The surface covered by this nanobody lay mostly on the β-strands of a DUF4911 domain-containing protein from Capnocytophaga canimorsus, and included the strand that ends the target sequence. All structures and effects on binding described here were computed, not measured.

Target sequence: MFWFRNYFEWNKMGFLIKINSFFGKNYMVSDIQTIVFQSYGFKIIKNNGNEKTFCLKHITAESKQRLFDILKSYKGITFISAE

Starting nanobody: AVQLQASGGGFVQPGGSLRLSCAASGFLSSNDVLGWFRQAPGKEREFVSAINWGSGTRYYADSVKGRFTISRDNSKNTVYLQMNSLRAEDTATYYCARKGNSGLFGLILPSGYDVWGQGTQVTVSS

Computed backbone of the complex, before any changes:
């Protein structure tokens, strides 16, 4: 179904991401404190403490790497890895 | 309460290695997080790595991942930071700190930590 497809759109100010969900999530880069990369996905932690986890188990390694490269291009976000 | 003692700093050439130790006196609970921060002259204190004392989950700043390894020894109440492939930009005073909860909010912020050790100097220069 078109409405359940994964997609990622971005510009300098933020991004829209939809992974295995009915609706996409919008993020302003200025609202994000930390992105935590995990073995099966990543977690976004906002400055207000809100958290959202994105599972990428079913995403190709190429698409996952492209997504991570784009996220890491943003300034003002701290990137960490959990192991 | 808990007190922290960091040690193991020194002078090393680029590409070299050092191991920092953070010995805790007092009780560490399974919800405690022990973190390493560093501060270079003229810069703000920045997050390096952390370990959840209970779960053993390890966290790394992107700039040190693959080069630094955090570990713990429960019998010695000690956390270690193994620093390999050191670069000039790793030169800083390194601080060990304790966060009294396992939540991720505040993990990378010095203000999220309520106990601080004295710093140990790491200098990477040719």
């Amino acid at each position: 179904m078109f409405w359940f497809r994964n997609y990622f759109e971005w510009n300098k100010m933020g991004f829209l991401i939809k992974i295995n969900s009915f609706f996409g999530k919008n993020y302003m880069v200025s609202d994000i404190q930390t992105i935590v990369f995990q073995s099966y996905g990543f977690k976004i932690i906002k400055n207000n403490g809100n958290e959202k986890t994105f599972c990428l188990k079913h995403i190709t390694a190429e698409s996952k790497q492209r997504l991570f490269d784009i996220l890491k291009s943003y300034k003002g976000i701290t990137f960490i890895s959990a192991e | 309460a808990v007190q922290l003692q960091a040690s193991g700093g020194g002078f090393v050439q680029p590409g070299g290695s050092l191991r920092l130790s953070c010995a805790a006196s007092g009780f560490l609970s399974s919800n405690d997080v022990l973190g390493w921060f560093r501060q270079a002259p003229g810069k703000e204190r920045e997050f390096v790595s952390a370990i959840n004392w209970g779960s053993g989950t390890r966290y790394y700043a992107d700039s040190v991942k693959g080069r630094f390894t955090i570990s713990r020894d429960n019998s010695k109440n000690t956390v270690y930071l193994q620093m390999n492939s050191l670069r000039a930009e790793d030169t800083a005073t390194y601080y060990c700190a304790r966060k009294g909860n396992s939540g991720l909010f505040g993990l990378i912020l010095p203000s999220g930590y309520d106990v601080w050790g004295q710093g140990t100097q790491v200098t990477v220069s040719s």

Numbering runs sequentially along each chain, not by an antibody scheme. At the start, the binder's R58, Y60 and D62 formed backbone hydrogen bonds with the target's E83, S81 and F79, respectively. Salt bridges joined binder R58 to target E83 and binder D62 to target K72, and binder K65 hydrogen-bonded to target S81. The binder's F47, Y59 and I108 gathered around target I80, while L104 and F105 in its CDR3 reached other strands.

Step 1 changed G to S at position 103, a CDR3 glycine with no lasting target contact. The variant ranked about level with the starting design and was not kept. The serine only grazed target E51, apparently too lightly to matter.

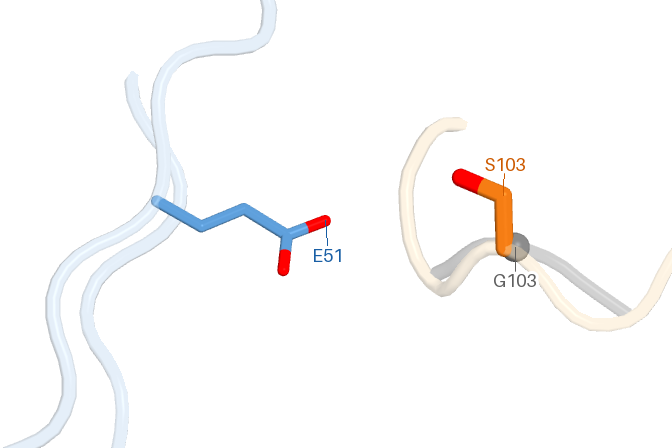
G to S at position 103 beside target E51, with the old side chain in gray, the new one in orange and target residues in blue. Each close-up shows one of several predicted models, with close polar atoms joined by dashes; the text goes by what most predictions agree on, which may be fewer bonds.

Step 2 changed I to P at position 108 in CDR3, where isoleucine had rested against target Q33, T78 and I80. This was predicted to improve binding and gave the best design so far. Proline kept T78 and I80 and traded Q33 for T34. Binder F105 gained contact with target I45 and the backbone of binder G106 bonded to target Q33, although binder D62 lost its hold on target F79. Proline's restricted backbone may have set the loop in a better-fitting shape.

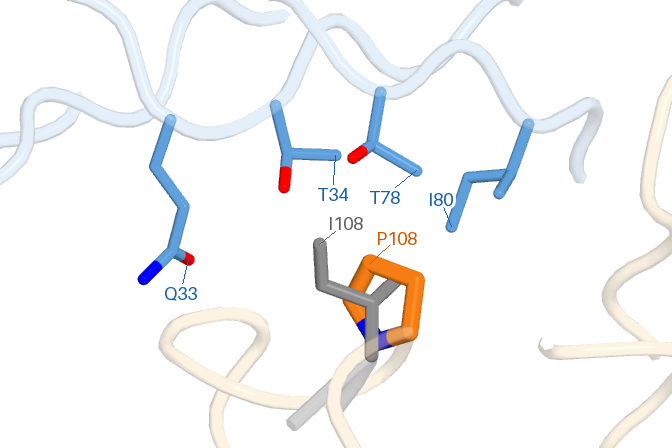
I to P at position 108, with target Q33, T34, T78 and I80.

Step 3 changed R to Y at position 58 in CDR2, whose arginine held target E83 by a backbone hydrogen bond and a salt bridge. The design ranked lower. Tyrosine kept the backbone bond, packed against E83 and hydrogen-bonded to it. Binder Y60 also gained contacts, while binder K65 stopped packing against target S81. The gains probably did not make up for removing a positive charge beside a glutamate.

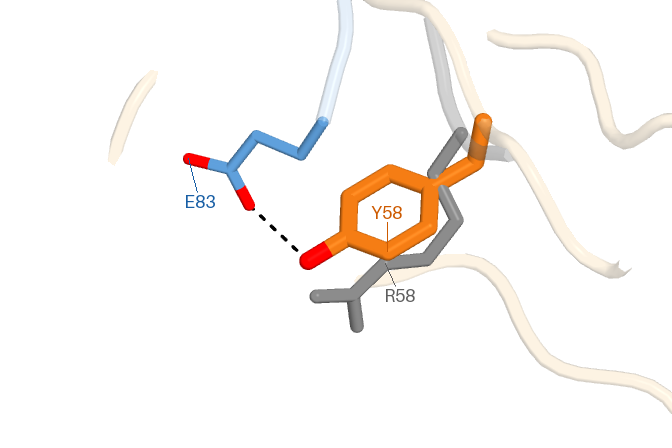
R to Y at position 58, with target E83.

Step 4 replaced the same partner of target E83, this time with R to K at position 58. Predicted binding was essentially unchanged, and arginine stayed. Lysine retained the backbone bond without a steady salt bridge, suggesting that a nearby positive charge mattered more than that exact pairing.

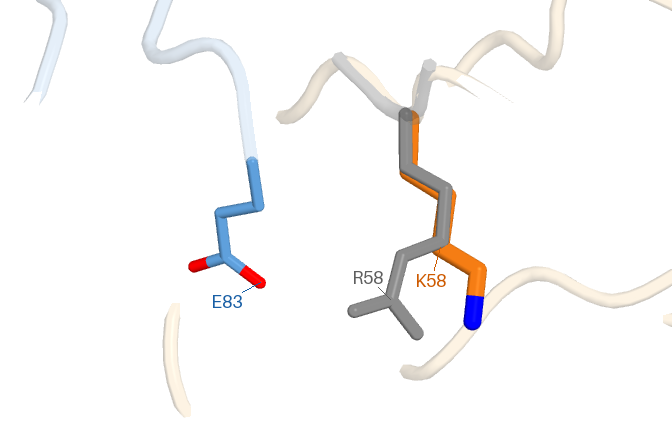
R to K at position 58, with target E83.

Step 5 combined F to Y at position 105 with G to D at position 106. The phenylalanine had lain against target Q33, I45, N47 and G49, and the glycine backbone had bonded to Q33. The pair ranked higher and was carried forward. Tyrosine still covered Q33, I45 and G49, took over the backbone bond to Q33 and hydrogen-bonded to the backbone of N47, whereas the aspartate found no stable partner. Binder D62 recovered target F79 and binder L107 met target I80, while some packing against target T34, V36 and I45 was lost. A ring with a polar tip plausibly suited this partly polar patch, but neither substitution was tested alone.

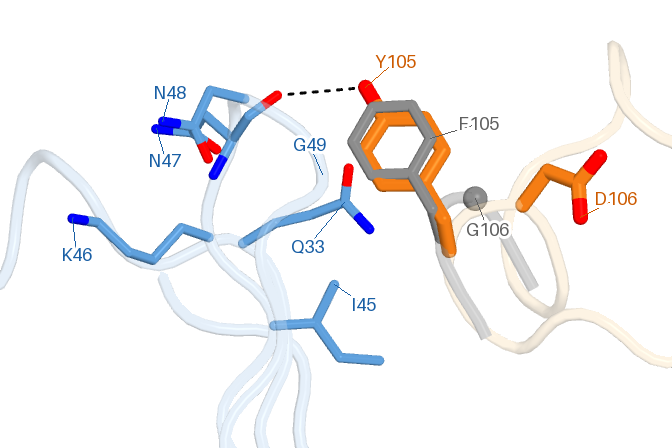
F to Y at position 105 and G to D at position 106, with target Q33 and I45 through G49.

Step 6 paired G to S at position 103 with P to V at position 110, both CDR3 sites without persistent target contact. The result ranked far lower than the best design so far. It could not be placed reliably on the target, so there were no new contacts to interpret. The serine had been neutral earlier, which cast suspicion on the loss of proline.

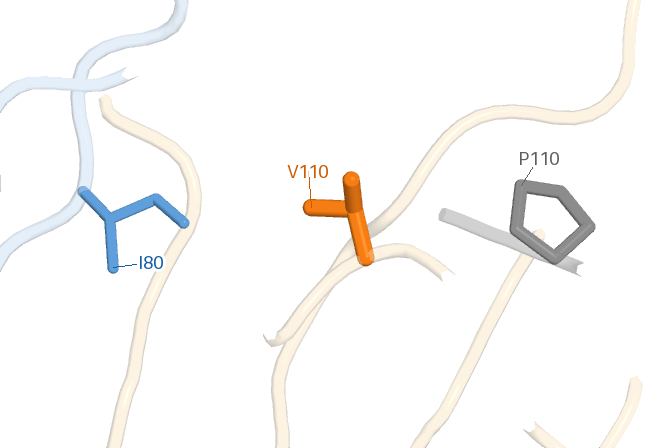
P to V at position 110 near target I80, with the variant overlaid on the earlier design's pose.

Step 7 changed G to D at position 103, P to V at position 108 and P to V at position 110. Of the old residues, only P108 consistently touched the target, at T78 and I80. Together these substitutions were predicted to impair binding. V108 kept both contacts and the other new residues made none. However, binder Y59 left target I80, and binder Y105 lost its packing against Q33 and its bond to N47. Removing the prolines may have loosened the loop.

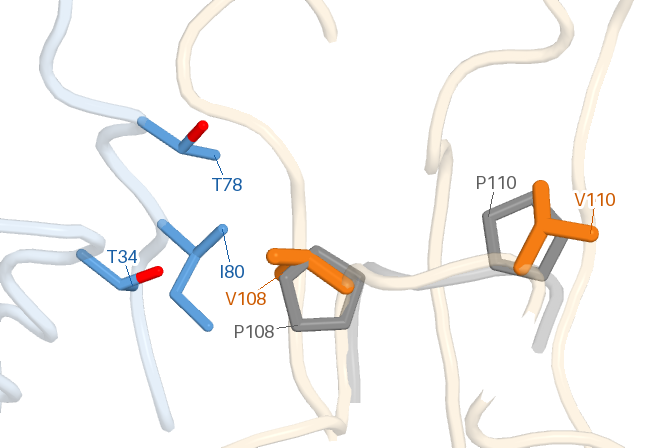
P to V at positions 108 and 110, with target T34, T78 and I80.

Step 8 made P to V at position 110 alone, replacing a residue with no regular target partner. It ranked far lower, and no dependable bound arrangement emerged. This proline therefore seemed to matter through loop shape. Why the same substitution did less harm in step 7 was not evident from the contacts.

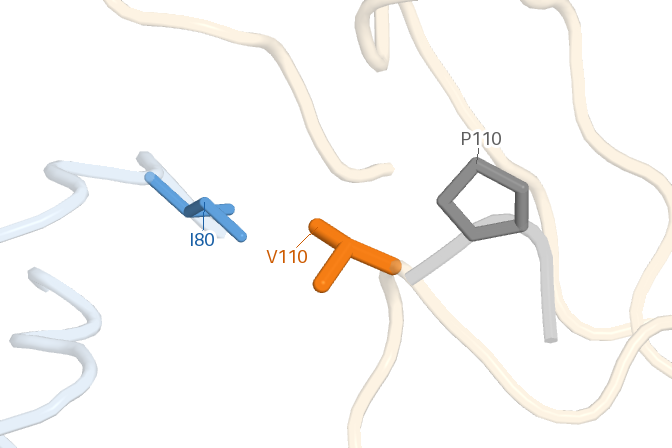
P to V at position 110 and target I80, with the variant superimposed on the earlier design's pose.

Step 9 changed T to R at position 57, L to I at position 107 and Y to M at position 113. The threonine had brushed target E83, the leucine had leaned on target I80, and the tyrosine had no stable contact. The combination was predicted to impair binding severely. Its placement on the target was uncertain, and no single substitution could be blamed.

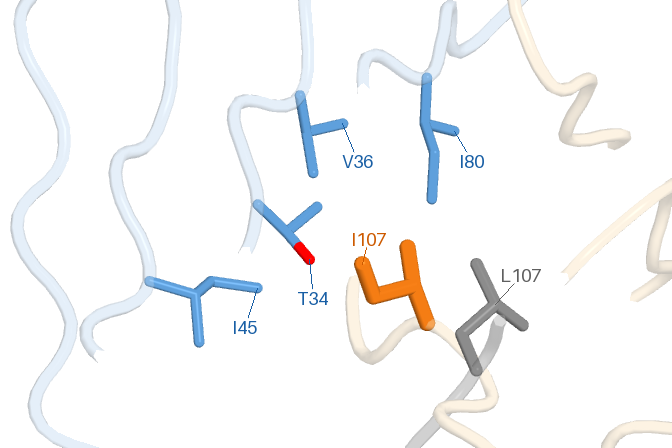
L to I at position 107, with target T34, V36, I45 and I80.

Step 10 changed Y to T at position 105 and P to N at position 108. The tyrosine had engaged target Q33, I45, N47 and G49, and the proline had covered T78 and I80. This design ranked lower. Threonine hydrogen-bonded to target Q33 and E51 but no longer reached I45 or N47, while asparagine kept the proline's contacts and added bonds to Q33 and T34. Such polar bonds compete with water, and probably could not repay the loss of a broad ring and a rigid backbone.

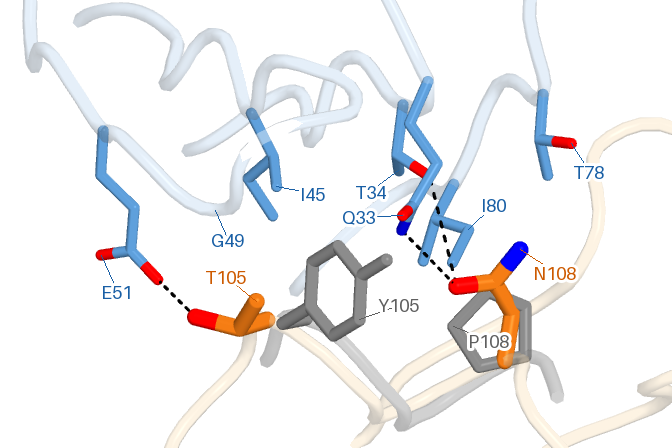
Y to T at position 105 and P to N at position 108, with target Q33, T34, I45, G49, E51, T78 and I80.

Step 11 changed K to L at position 99 and G to P at position 100, early in CDR3, where neither residue held the target. A lower ranking followed. The new residues made no steady contact either, so the interface offered no explanation.

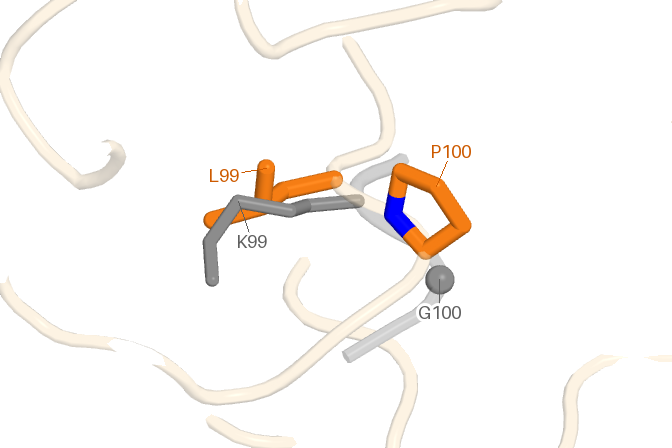
K to L at position 99 and G to P at position 100, with no target residue close enough to draw.

Step 12 joined R to P at position 58 with Y to F at position 105, altering the partner of target E83 and the ring that bonded to target N47. The variant ranked far lower and had no trustworthy position on the target. Proline lacks a backbone amide hydrogen and may have disrupted the pairing with E83. Phenylalanine had been compatible with earlier complexes, though its share of this loss was not isolated.

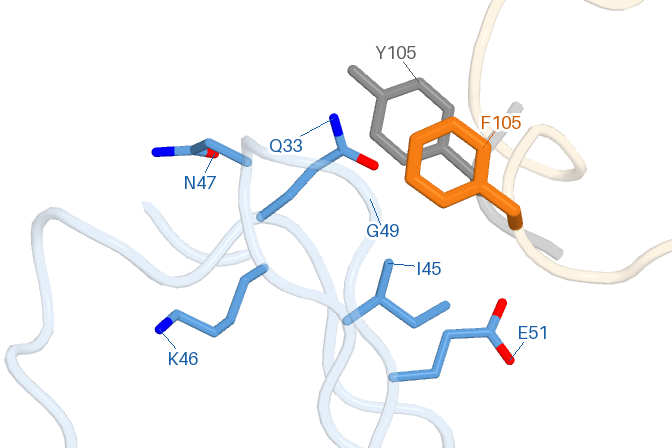
Y to F at position 105, with target Q33, I45, K46, N47, G49 and E51.

Step 13 changed R to S at position 58, again replacing the arginine paired with target E83. The substitution was predicted to impair binding. Only the backbone bond remained, as with lysine, so serine's poorer showing likely reflected its short, uncharged side chain.

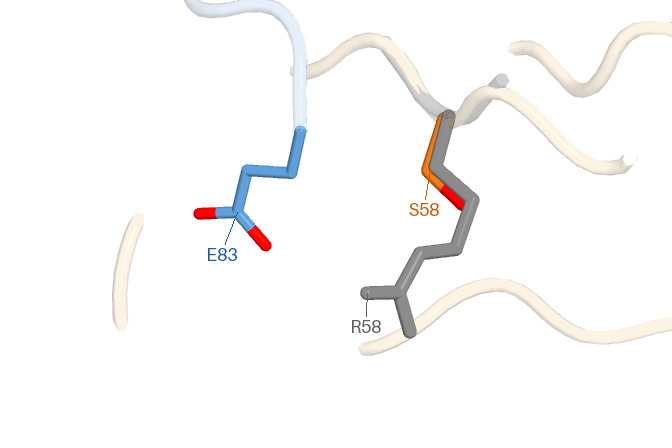
R to S at position 58, with target E83.

Step 14 changed G to S at position 54, D to G at position 106 and L to I at position 107. Only the leucine had a steady contact, with target I80. The set ranked lower than the best design so far. Serine stayed clear of the target, glycine skimmed Q33 and isoleucine scarcely reached I80. Binder L104 gained target I45, but binder D62 stopped packing against target F79. Thinner coverage of I80 was one possible cause.

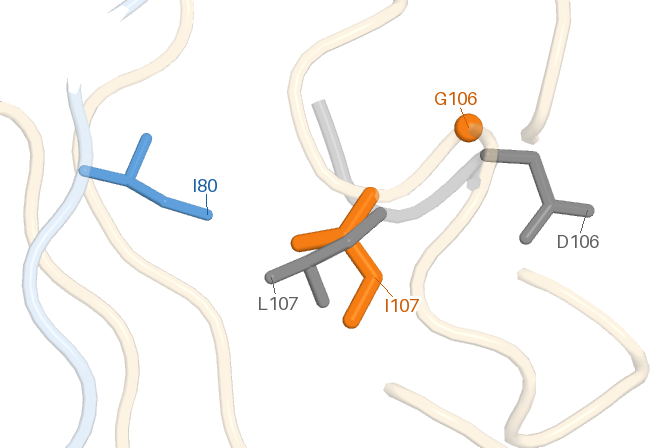
L to I at position 107 and D to G at position 106, with target I80.

Step 15 made R to V at position 58, the site of the salt bridge to target E83. Valine ranked lower than arginine. It preserved the backbone bond and packed against E83, but hydrophobic contact seemed a poor replacement for complementary charge.

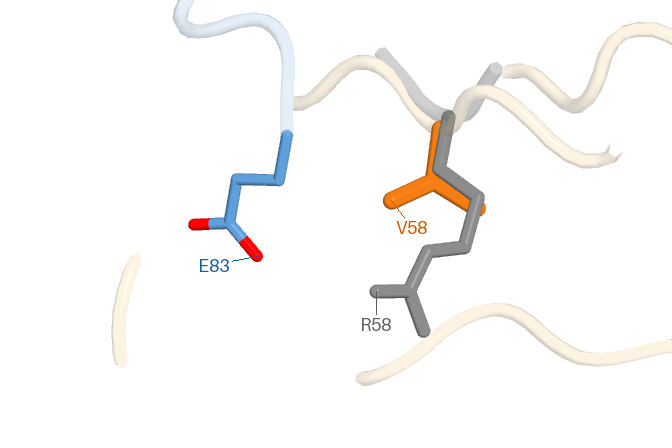
R to V at position 58, with target E83.

Step 16 changed G to P at position 100, G to S at position 103 and D to Y at position 106, none of which had lasting target contact. The combination was predicted to improve binding and became the best design so far. The new residues also lacked steady contacts, leaving the gain unexplained at the interface. Replacing glycines may have stiffened CDR3, but the serine alone had been neutral and the proline had been part of a lower-ranked pair, so no one substitution earned the credit.

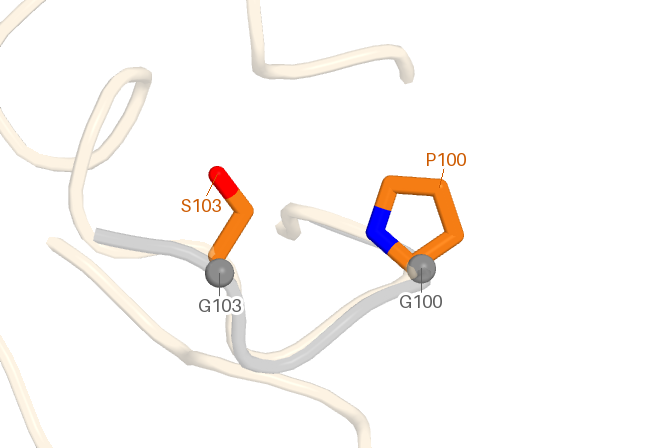
G to P at position 100 and G to S at position 103, with no target residue close enough to draw.

Step 17 changed T to K at position 57, R to K at position 58 and Y to A at position 59. The threonine had grazed target E83, the arginine had paired with it, and the tyrosine had covered target I80 and A82. This variant ranked far lower, with no reliable model of the complex. Since lysine at 58 had been tolerated, the missing ring or the added charge at 57 was the likelier cause.

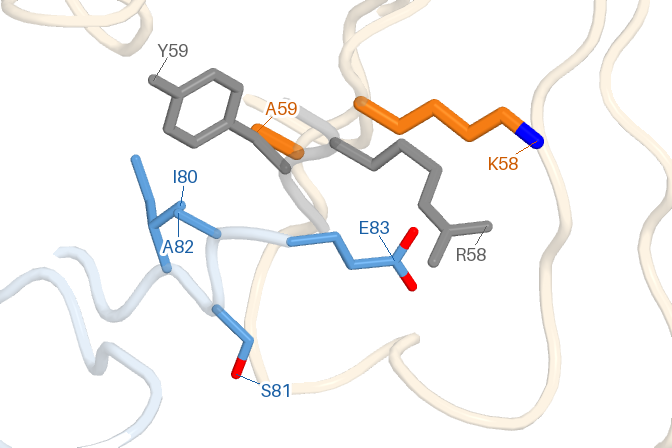
R to K at position 58 and Y to A at position 59, with target I80, S81, A82 and E83.

The best design overall came from step 16. It ranked far higher than the start, and its interface was predicted with confidence. Relative to the start, it carried G to P at position 100, G to S at position 103, F to Y at position 105, G to Y at position 106 and I to P at position 108.

Final nanobody: AVQLQASGGGFVQPGGSLRLSCAASGFLSSNDVLGWFRQAPGKEREFVSAINWGSGTRYYADSVKGRFTISRDNSKNTVYLQMNSLRAEDTATYYCARKPNSSLYYLPLPSGYDVWGQGTQVTVSS

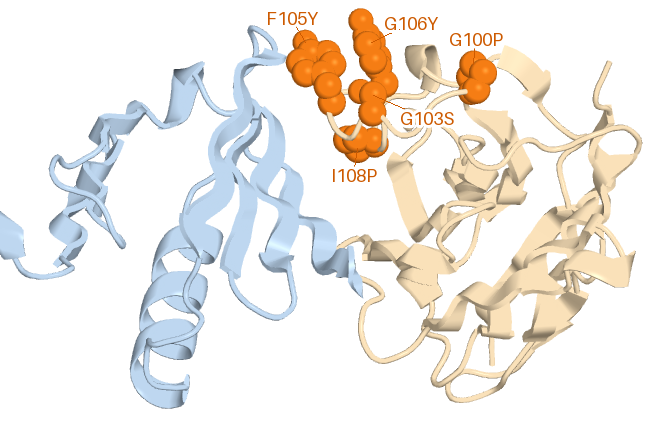
The whole final complex, with the target in pale blue, the binder in pale orange and side chains that differ from the start as orange spheres.

The predictions favored a binder that paired its backbone with the target's last strand through positions 58, 60 and 62, with arginine or lysine at 58 facing target E83. The binder's D62 and K65 added polar contacts to target K72 and S81, though neither was varied. Target I80 was best surrounded by nonpolar surface, supplied by binder F47, Y59, L107 and P108. At binder position 105, the leading designs had a tyrosine that covered target Q33, I45 and G49 while bonding to the backbone of N47. The predictions also favored prolines at binder positions 108 and 110, probably for shaping CDR3. They argued against uncharged residues at 58, valine at 110, and combinations that swapped the rings at 59 or 105 for small side chains, even when new hydrogen bonds appeared.